The target was a DUF4031 domain-containing protein from Actinomycetes.

Target sequence: MTVYVDDMRRRANLTGRPARWSHLMADGPYAHDQLMQAALDLGLRPEWIQHEGTHREHFDVTETVRQCAIAAGIAEPISYPRQTGELLARKRITHLDTQETR

Starting nanobody, numbered sequentially along the chain: QVQLVESGGRLVQTGGSLRLSCAASGDTFRIIHIGWFRQAPGKEREFVAAIHRSSGRTYYADSVAGRFTISRDNAKNTVALQMNSLKPEDTAIYYCAAAVGSAKRPPLDYWGQGTQVTVSS

The predicted pose of the binder on its target:
Amino acid sequence: MTVYVDDMRRRANLTGRPARWSHLMADGPYAHDQLMQAALDLGLRPEWIQHEGTHREHFDVTETVRQCAIAAGIAEPISYPRQTGELLARKRITHLDTQETR
Amino acid sequence: QVQLVESGGRLVQTGGSLRLSCAASGDTFRIIHIGWFRQAPGKEREFVAAIHRSSGRTYYADSVAGRFTISRDNAKNTVALQMNSLKPEDTAIYYCAAAVGSAKRPPLDYWGQGTQVTVSS
Repeated sequence: MTVYVDDMRRRANLTGRPARWSHLMADGPYAHDQLMQAALDLGLRPEWIQHEGTHREHFDVTETVRQCAIAAGIAEPISYPRQTGELLARKRITHLDTQETR
Repeated sequence: QVQLVESGGRLVQTGGSLRLSCAASGDTFRIIHIGWFRQAPGKEREFVAAIHRSSGRTYYADSVAGRFTISRDNAKNTVALQMNSLKPEDTAIYYCAAAVGSAKRPPLDYWGQGTQVTVSS
């Protein structure tokens, strides 16, 4: 499984309504394409991606979307902040390795 | 904006069946997923079931799979939860919830006020 969804549920107030958002992310050599495919399978729009092209790229998802992703086996649940931080650290190292000059 | 109104919750006996309904109004074409969560006293709200509005794909928590069926009626902007083989542990307030998208922002969740389901021994 290379697609993950955490349980941050961070409070935000967009459009005048409170929201709780978590992160949908992917790792591995096909992370971007797998993340994009997962998002499309969940009915998310591609332009909602955050930090595209970096090790931090993700989609913000609400509780309803998070639970659909888990129930469908589209994403593996991980815990915020520990497992999310471990994932980002792995992705940062891999991302830096691929960007280093030869 | 989306408004969600649940109905159909009542007292039923163990082994019985019950059908909940959720009526959606407002910007309903922006609904991506619509479904149900429940909250029993002293517990956190938990996912029950959802349906992807446009494709009809369904999602179920393991605890209700095989017993509950979610369905939609797009003509009436309603979603129903058919609950069979009810158990006392299904006792909870059932909330309709929808993930609603926009052109510029990620989806937001909208919630109904809840309908009480009580399953007696």

All structures and effects described here were computed, by comparing predicted interfaces, and none was measured.

The first design changed the binder's histidine 33 to lysine, in CDR1, and was predicted to be very harmful. His33 had packed against Cys68 on a target helix, but with lysine the binder could not be placed reliably. A flexible, charged side chain probably suited this largely uncharged patch poorly. The starting nanobody remained the incumbent, the best design so far.

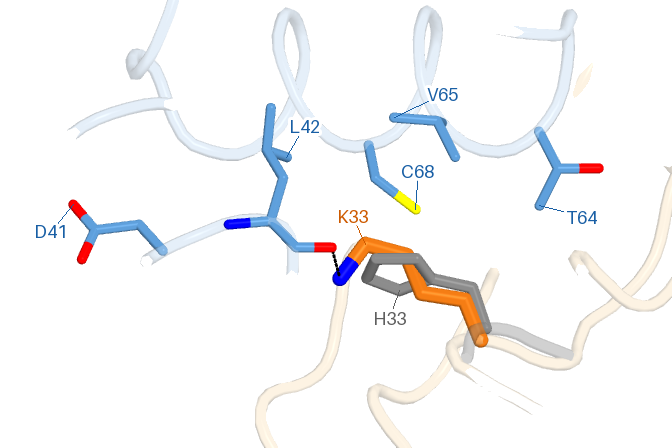
Histidine 33 to lysine near the target's Leu42, Thr64, Val65 and Cys68, with the old side chain gray, the new one orange and target residues blue. Throughout, dashed lines are the polar contacts of just the one model drawn; the description keeps to bonds found in a majority of the models.

Next came alanine 99 to arginine, in CDR3, and the predicted effect was strongly negative. The small alanine had rested against the target's Thr64, whereas arginine left the binding mode uncertain. There may have been no room for so long a side chain, or no partner for its positive charge.

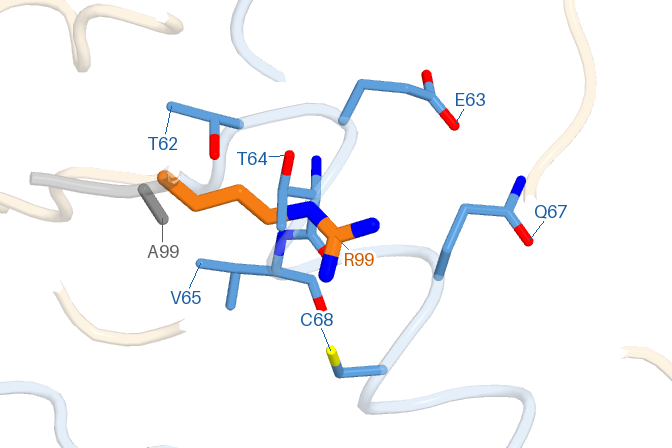
Alanine 99 to arginine, laid onto the earlier design's pose, near the target's Thr62, Thr64 and Val65.

With aspartate 109 to proline, also in CDR3, the binder was predicted to bind much more weakly. Asp109 had hydrogen-bonded to the target's Thr62 and Thr64 and to the backbone of Glu63 and Thr64, at the start of a helix, where a carboxylate is often welcome. Proline's side chain cannot make such bonds, which may be why no dependable complex emerged.

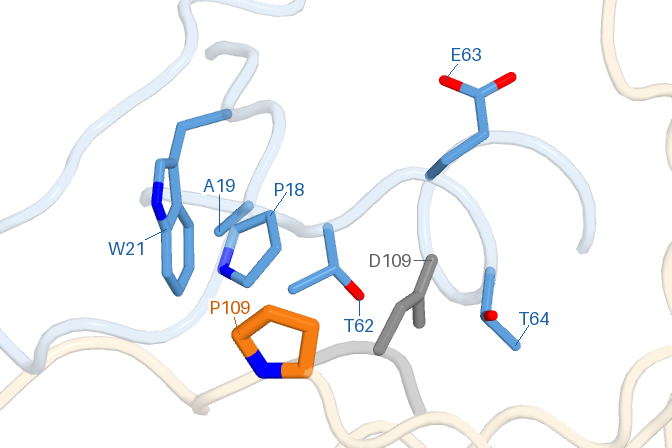
Aspartate 109 to proline near the target's Trp21, Thr62, Glu63 and Thr64.

Aspartate 109 to tyrosine was predicted to be highly deleterious. Again the binder had no trustworthy placement. Tyrosine can hydrogen-bond, but its hydroxyl sits beyond a bulky ring and presumably could not replace the compact carboxylate at the target's Thr62 and Thr64. The incumbent was still the starting nanobody.

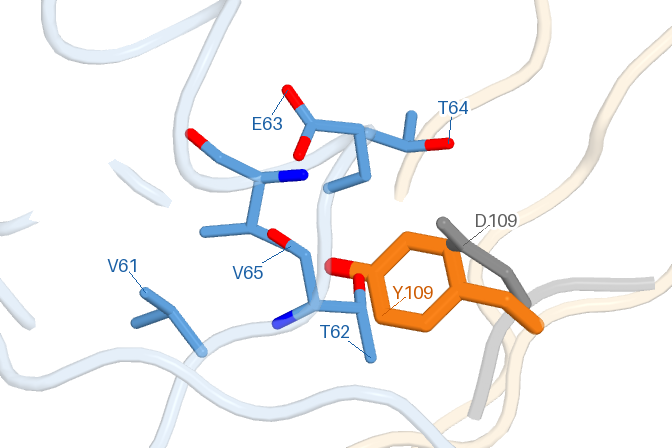
Aspartate 109 to tyrosine, laid onto the earlier design's pose, near the target's Thr62, Glu63 and Thr64.

Histidine 33 to tyrosine was predicted to be helpful. Where histidine had packed only on the target's Cys68, tyrosine also lay against Leu42, Thr64 and Val65 and hydrogen-bonded to the Leu42 backbone. A ring with a polar tip seemed well matched to this patch. Elsewhere, the binder's framework Glu44 gained a salt bridge to the target's Arg10, and the binder's Ile32 left Gly43. This design became the incumbent.

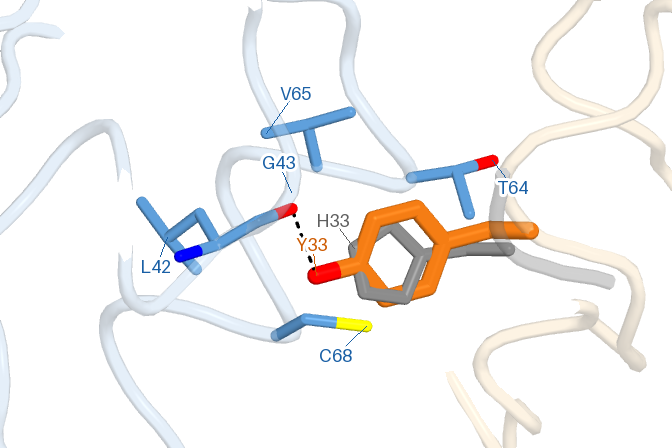
Histidine 33 to tyrosine among the target's Leu42, Thr64, Val65 and Cys68.

Leucine 108 to glutamate, in CDR3, was predicted to be neutral. Leucine had packed on the target's Arg20 and Trp21, while glutamate merely grazed Trp21 and Thr62. That packing apparently contributed little, and the change was not kept.

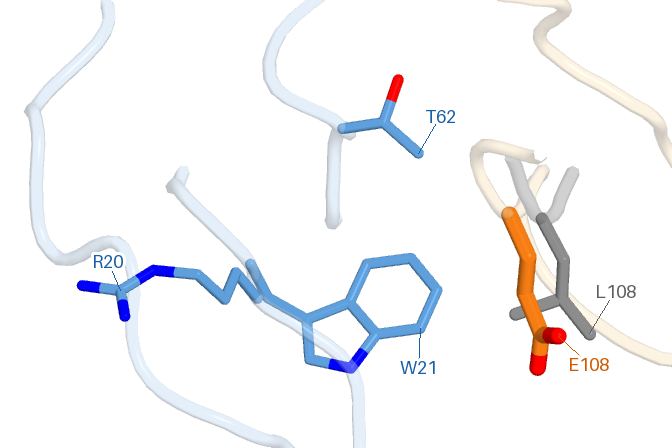
Leucine 108 to glutamate near the target's Arg20, Trp21 and Thr62.

The next design combined arginine 57 to serine and tyrosine 59 to isoleucine, both in CDR2, with alanine 99 to valine. Their predicted effect was severely negative, and no reliable complex was found. Arg57 had only brushed the target's Asp41, but Tyr59 had covered Cys68, Ala71 and Ala72, and Ala99 had sat against Thr64. Losing the flat ring or crowding position 99 could each have mattered, and the changes could not be separated.

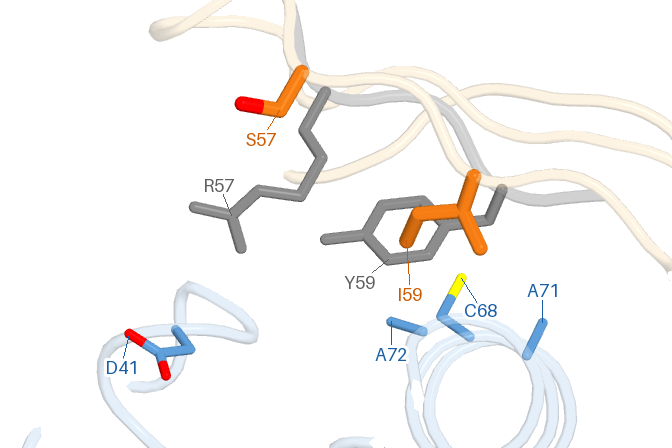
Tyrosine 59 to isoleucine and arginine 57 to serine near the target's Asp41, Cys68, Ala71 and Ala72.

After arginine 57 to proline, the binder was predicted to bind more weakly. A faint contact with the target's Asp41 disappeared, hardly enough to explain the result. CDR3 gained packing on the target's Thr15, Arg17 and Trp48, but the binder's Ile32 left Trp48, Tyr33 left Val65, and Glu44 lost its salt bridge. Proline may have distorted CDR2 and shifted the whole binder, so Arg57 stayed.

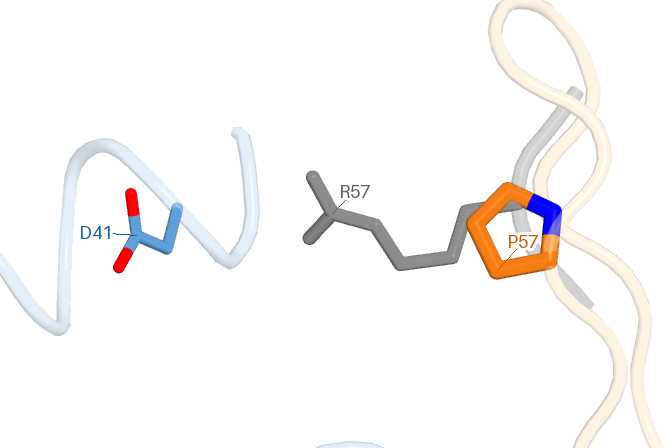
Arginine 57 to proline near the target's Asp41.

Serine 102 to tryptophan, in CDR3, was predicted to be harmless. Both residues hydrogen-bonded to the target's Trp48 through their own backbone, and the binder's Ala103 now did so too. A backbone contact can survive a very different side chain, which probably explained the tolerance. The incumbent kept its serine.

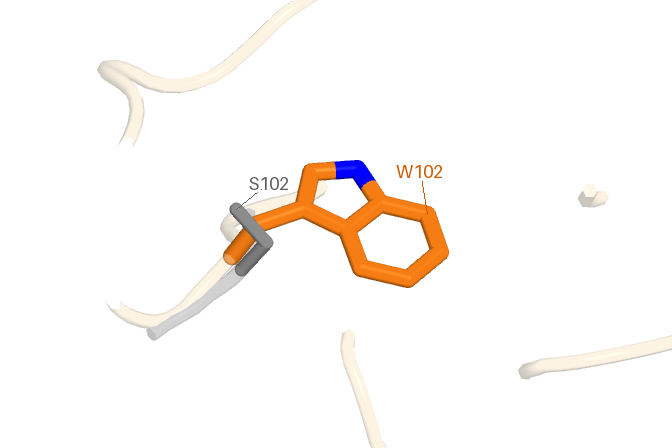
Serine 102 to tryptophan, with no target residue close enough to be drawn.

Tyrosine 33 to tryptophan, glycine 101 to aspartate and aspartate 109 to glutamate were together predicted to be very deleterious. Trp33 kept its contacts with the target's Leu42 but lost Thr64, Val65 and Cys68. In CDR3, Asp101 formed a salt bridge with the target's Arg45, and Glu109 still bonded to Thr62 and Thr64, though not to the Glu63 backbone. The binder's Glu44 also lost Arg10. Poorer packing at position 33 was a plausible cause, but it was not isolated.

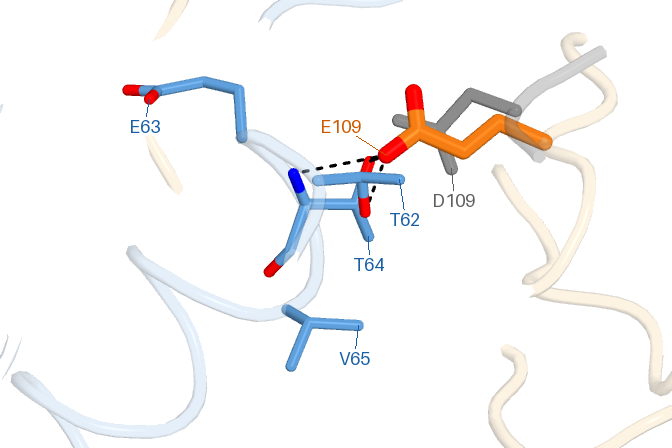
Aspartate 109 to glutamate near the target's Thr62, Glu63, Thr64 and Val65.

Another design joined alanine 50 to serine, in CDR2, with arginine 57 to phenylalanine and aspartate 109 to glutamate. It was predicted to bind far more weakly. Ala50 had lain lightly against the target's Thr64 and Cys68, and Arg57 against Asp41, while Asp109 had held the start of the helix. The new complex was too uncertain to interpret. Glu109 was shared with the previous design, which raised suspicion without establishing blame.

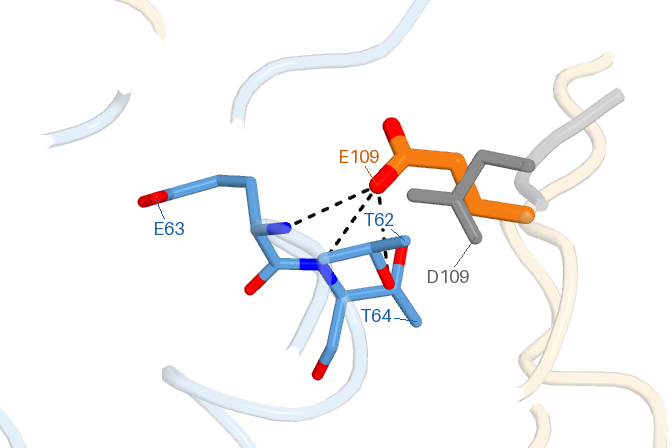
Aspartate 109 to glutamate near the target's Thr62, Glu63 and Thr64.

Histidine 52 to glutamine, in CDR2, came with alanine 103 to proline and leucine 108 to glutamate, and the set was predicted to be beneficial. Gln52 packed on the target's Leu42, which histidine had only skimmed. Pro103, like alanine, made little contact, and Glu108 traded leucine's packing for a salt bridge with the target's Arg20. The binder's framework Phe47 gained Cys68, while Ile32 lost Trp48. Since Glu108 alone had been neutral, the gain probably involved the other changes. All three entered the new incumbent.

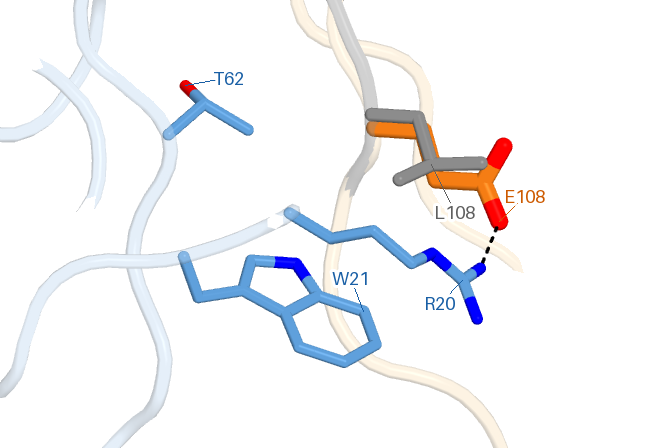
Leucine 108 to glutamate beside the target's Arg20, Trp21 and Thr62.

For alanine 97 to serine, at the base of CDR3, the predicted effect was negligible. Both small side chains made only glancing contact with the target's Thr64, and the added hydroxyl found no partner on the target. The incumbent stood.

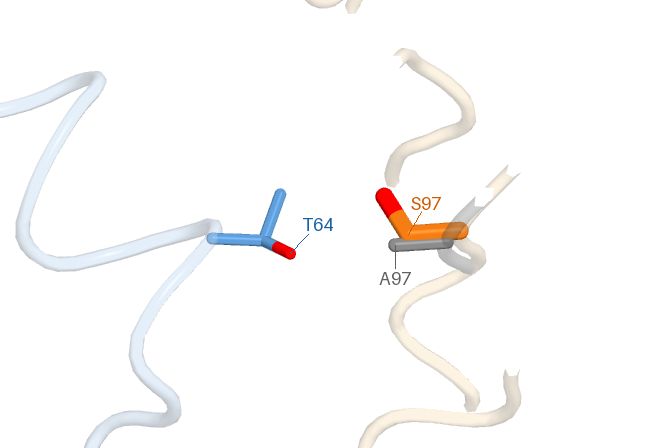
Alanine 97 to serine near the target's Thr64.

Aspartate 109 to histidine was predicted to be harmful. Histidine still packed on the target's Thr62 and hydrogen-bonded to Thr64, but the bonds to Thr62 and to the helix backbone were gone. An unfavorable approach between the binder's Arg105 and the target's Arg20 also vanished, evidently without compensating. The ring seemed only a partial substitute for the carboxylate, and Asp109 stayed.

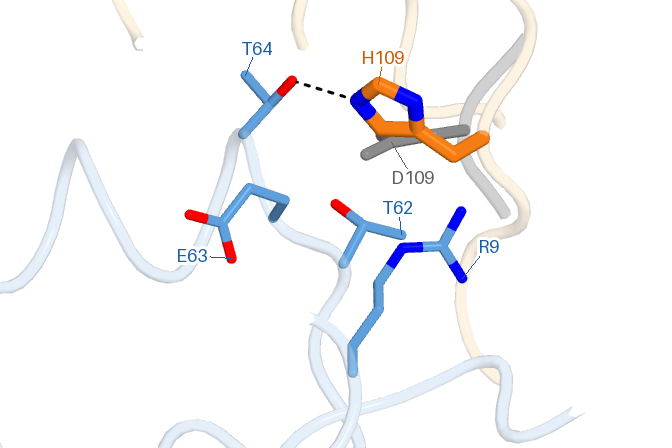
Aspartate 109 to histidine near the target's Arg9, Thr62, Glu63 and Thr64.

Tyrosine 59 to tryptophan, with lysine 104 to tyrosine and arginine 105 to aspartate in CDR3, was predicted to be strongly deleterious. Trp59 kept the target's Ala71 and Ala72 but lost Cys68. Position 104 remained peripheral, and Asp105 preserved a backbone bond to the target's Trp48 while removing the repulsion with Arg20. CDR3 gained some packing, but the binder's Tyr33 lost Thr64 and Val65, and Phe47 lost Cys68. The hold on the helix appeared to loosen, though no single change could be blamed.

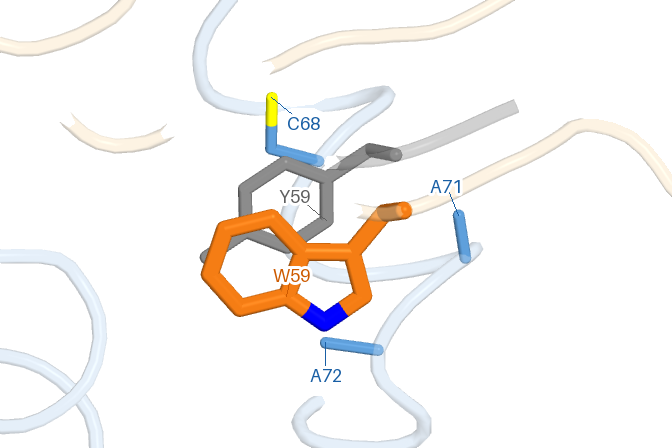
Tyrosine 59 to tryptophan near the target's Cys68, Ala71 and Ala72.

With alanine 99 to aspartate, the binder was predicted to bind more tightly. Alanine had by now only grazed the target's Thr62, Thr64 and Val65, whereas aspartate packed on Thr62 and hydrogen-bonded to it. A short acidic side chain apparently fitted where arginine had not. The binder's Asp109 shifted to a salt bridge with the target's Arg9. Both the repulsion from Arg105 and the salt bridge from Glu108 to the target's Arg20 disappeared, as did the backbone bond from the binder's Pro107 to Trp21. This design took over as the incumbent.

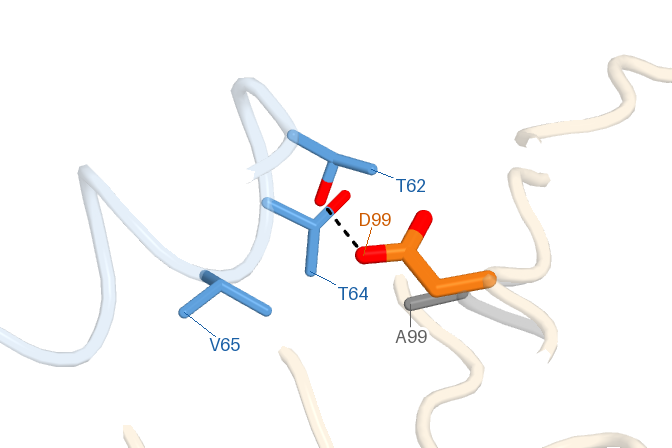
Alanine 99 to aspartate beside the target's Thr62, Thr64 and Val65.

Aspartate 109 to valine was predicted to be neutral. Valine packed on the target's Thr62, giving up the Arg9 salt bridge and contact with Trp21. The binder's Gln52 engaged the Asp41 backbone and Leu42, and Pro107 regained its bond to Trp21, while Glu44 lost Arg10. Position 109 may have become less critical once Asp99 was bonding to Thr62, although valine was never tried without Asp99. The change was not carried forward.

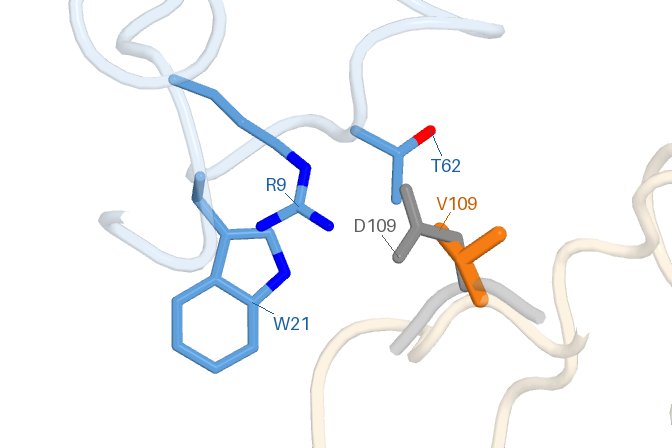
Aspartate 109 to valine near the target's Arg9, Trp21 and Thr62.

Arginine 105 to serine was predicted to be harmless. Arginine had scarcely reached the target's Trp48, and serine scarcely reached Gln50, so there seemed little to gain or lose. The incumbent was unchanged.

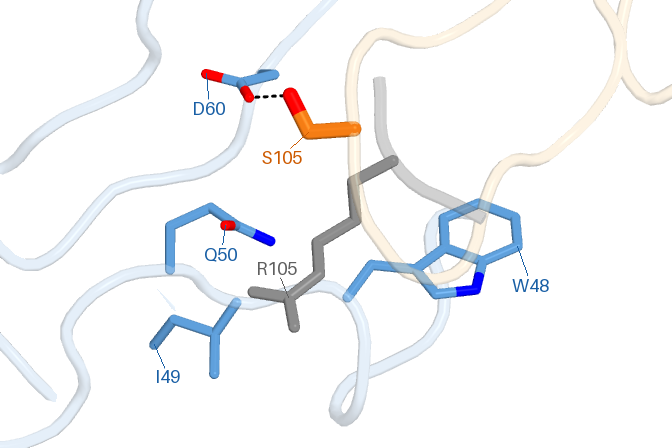
Arginine 105 to serine near the target's Trp48 and Gln50.

The best design overall therefore carried histidine 33 to tyrosine, histidine 52 to glutamine, alanine 99 to aspartate, alanine 103 to proline and leucine 108 to glutamate. It had a confidently modelled interface and was predicted to bind far more tightly than the starting nanobody.

Its sequence: QVQLVESGGRLVQTGGSLRLSCAASGDTFRIIYIGWFRQAPGKEREFVAAIQRSSGRTYYADSVAGRFTISRDNAKNTVALQMNSLKPEDTAIYYCAADVGSPKRPPEDYWGQGTQVTVSS

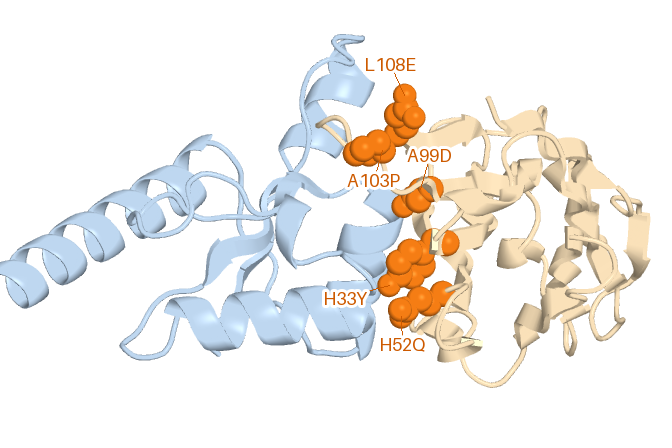
The whole final complex, with the target pale blue, the binder pale orange and the side chains that differ from the start as orange spheres.

The predictions favored a binder that covered the target's helix from Glu63 to Ala72 with aromatic side chains. Tyrosine was the best residue tried at binder position 33, packing around Cys68 while bonding to the Leu42 backbone. The binder's Phe37, Phe47 and Tyr59 completed that surface, although their individual contributions were not isolated.

They also favored a short acidic side chain at the target's Thr62, supplied first by the binder's Asp109 and later by Asp99. Around this core, the binder's Glu44 and Asp109 paired with the target's Arg10 and Arg9, Pro106 and Pro107 packed on Trp21, and the backbone at position 102 bonded to Trp48. Positions 97, 102, 105 and 108 each tolerated the substitution tried.

The predictions disfavored lysine at binder position 33, arginine at 99 and proline at 57, along with proline, tyrosine or histidine at 109 while that residue was holding the start of the helix. Tryptophan at 33 or 59, isoleucine at 59 and glutamate at 109 deserved caution too, though they appeared only in combinations predicted to be harmful.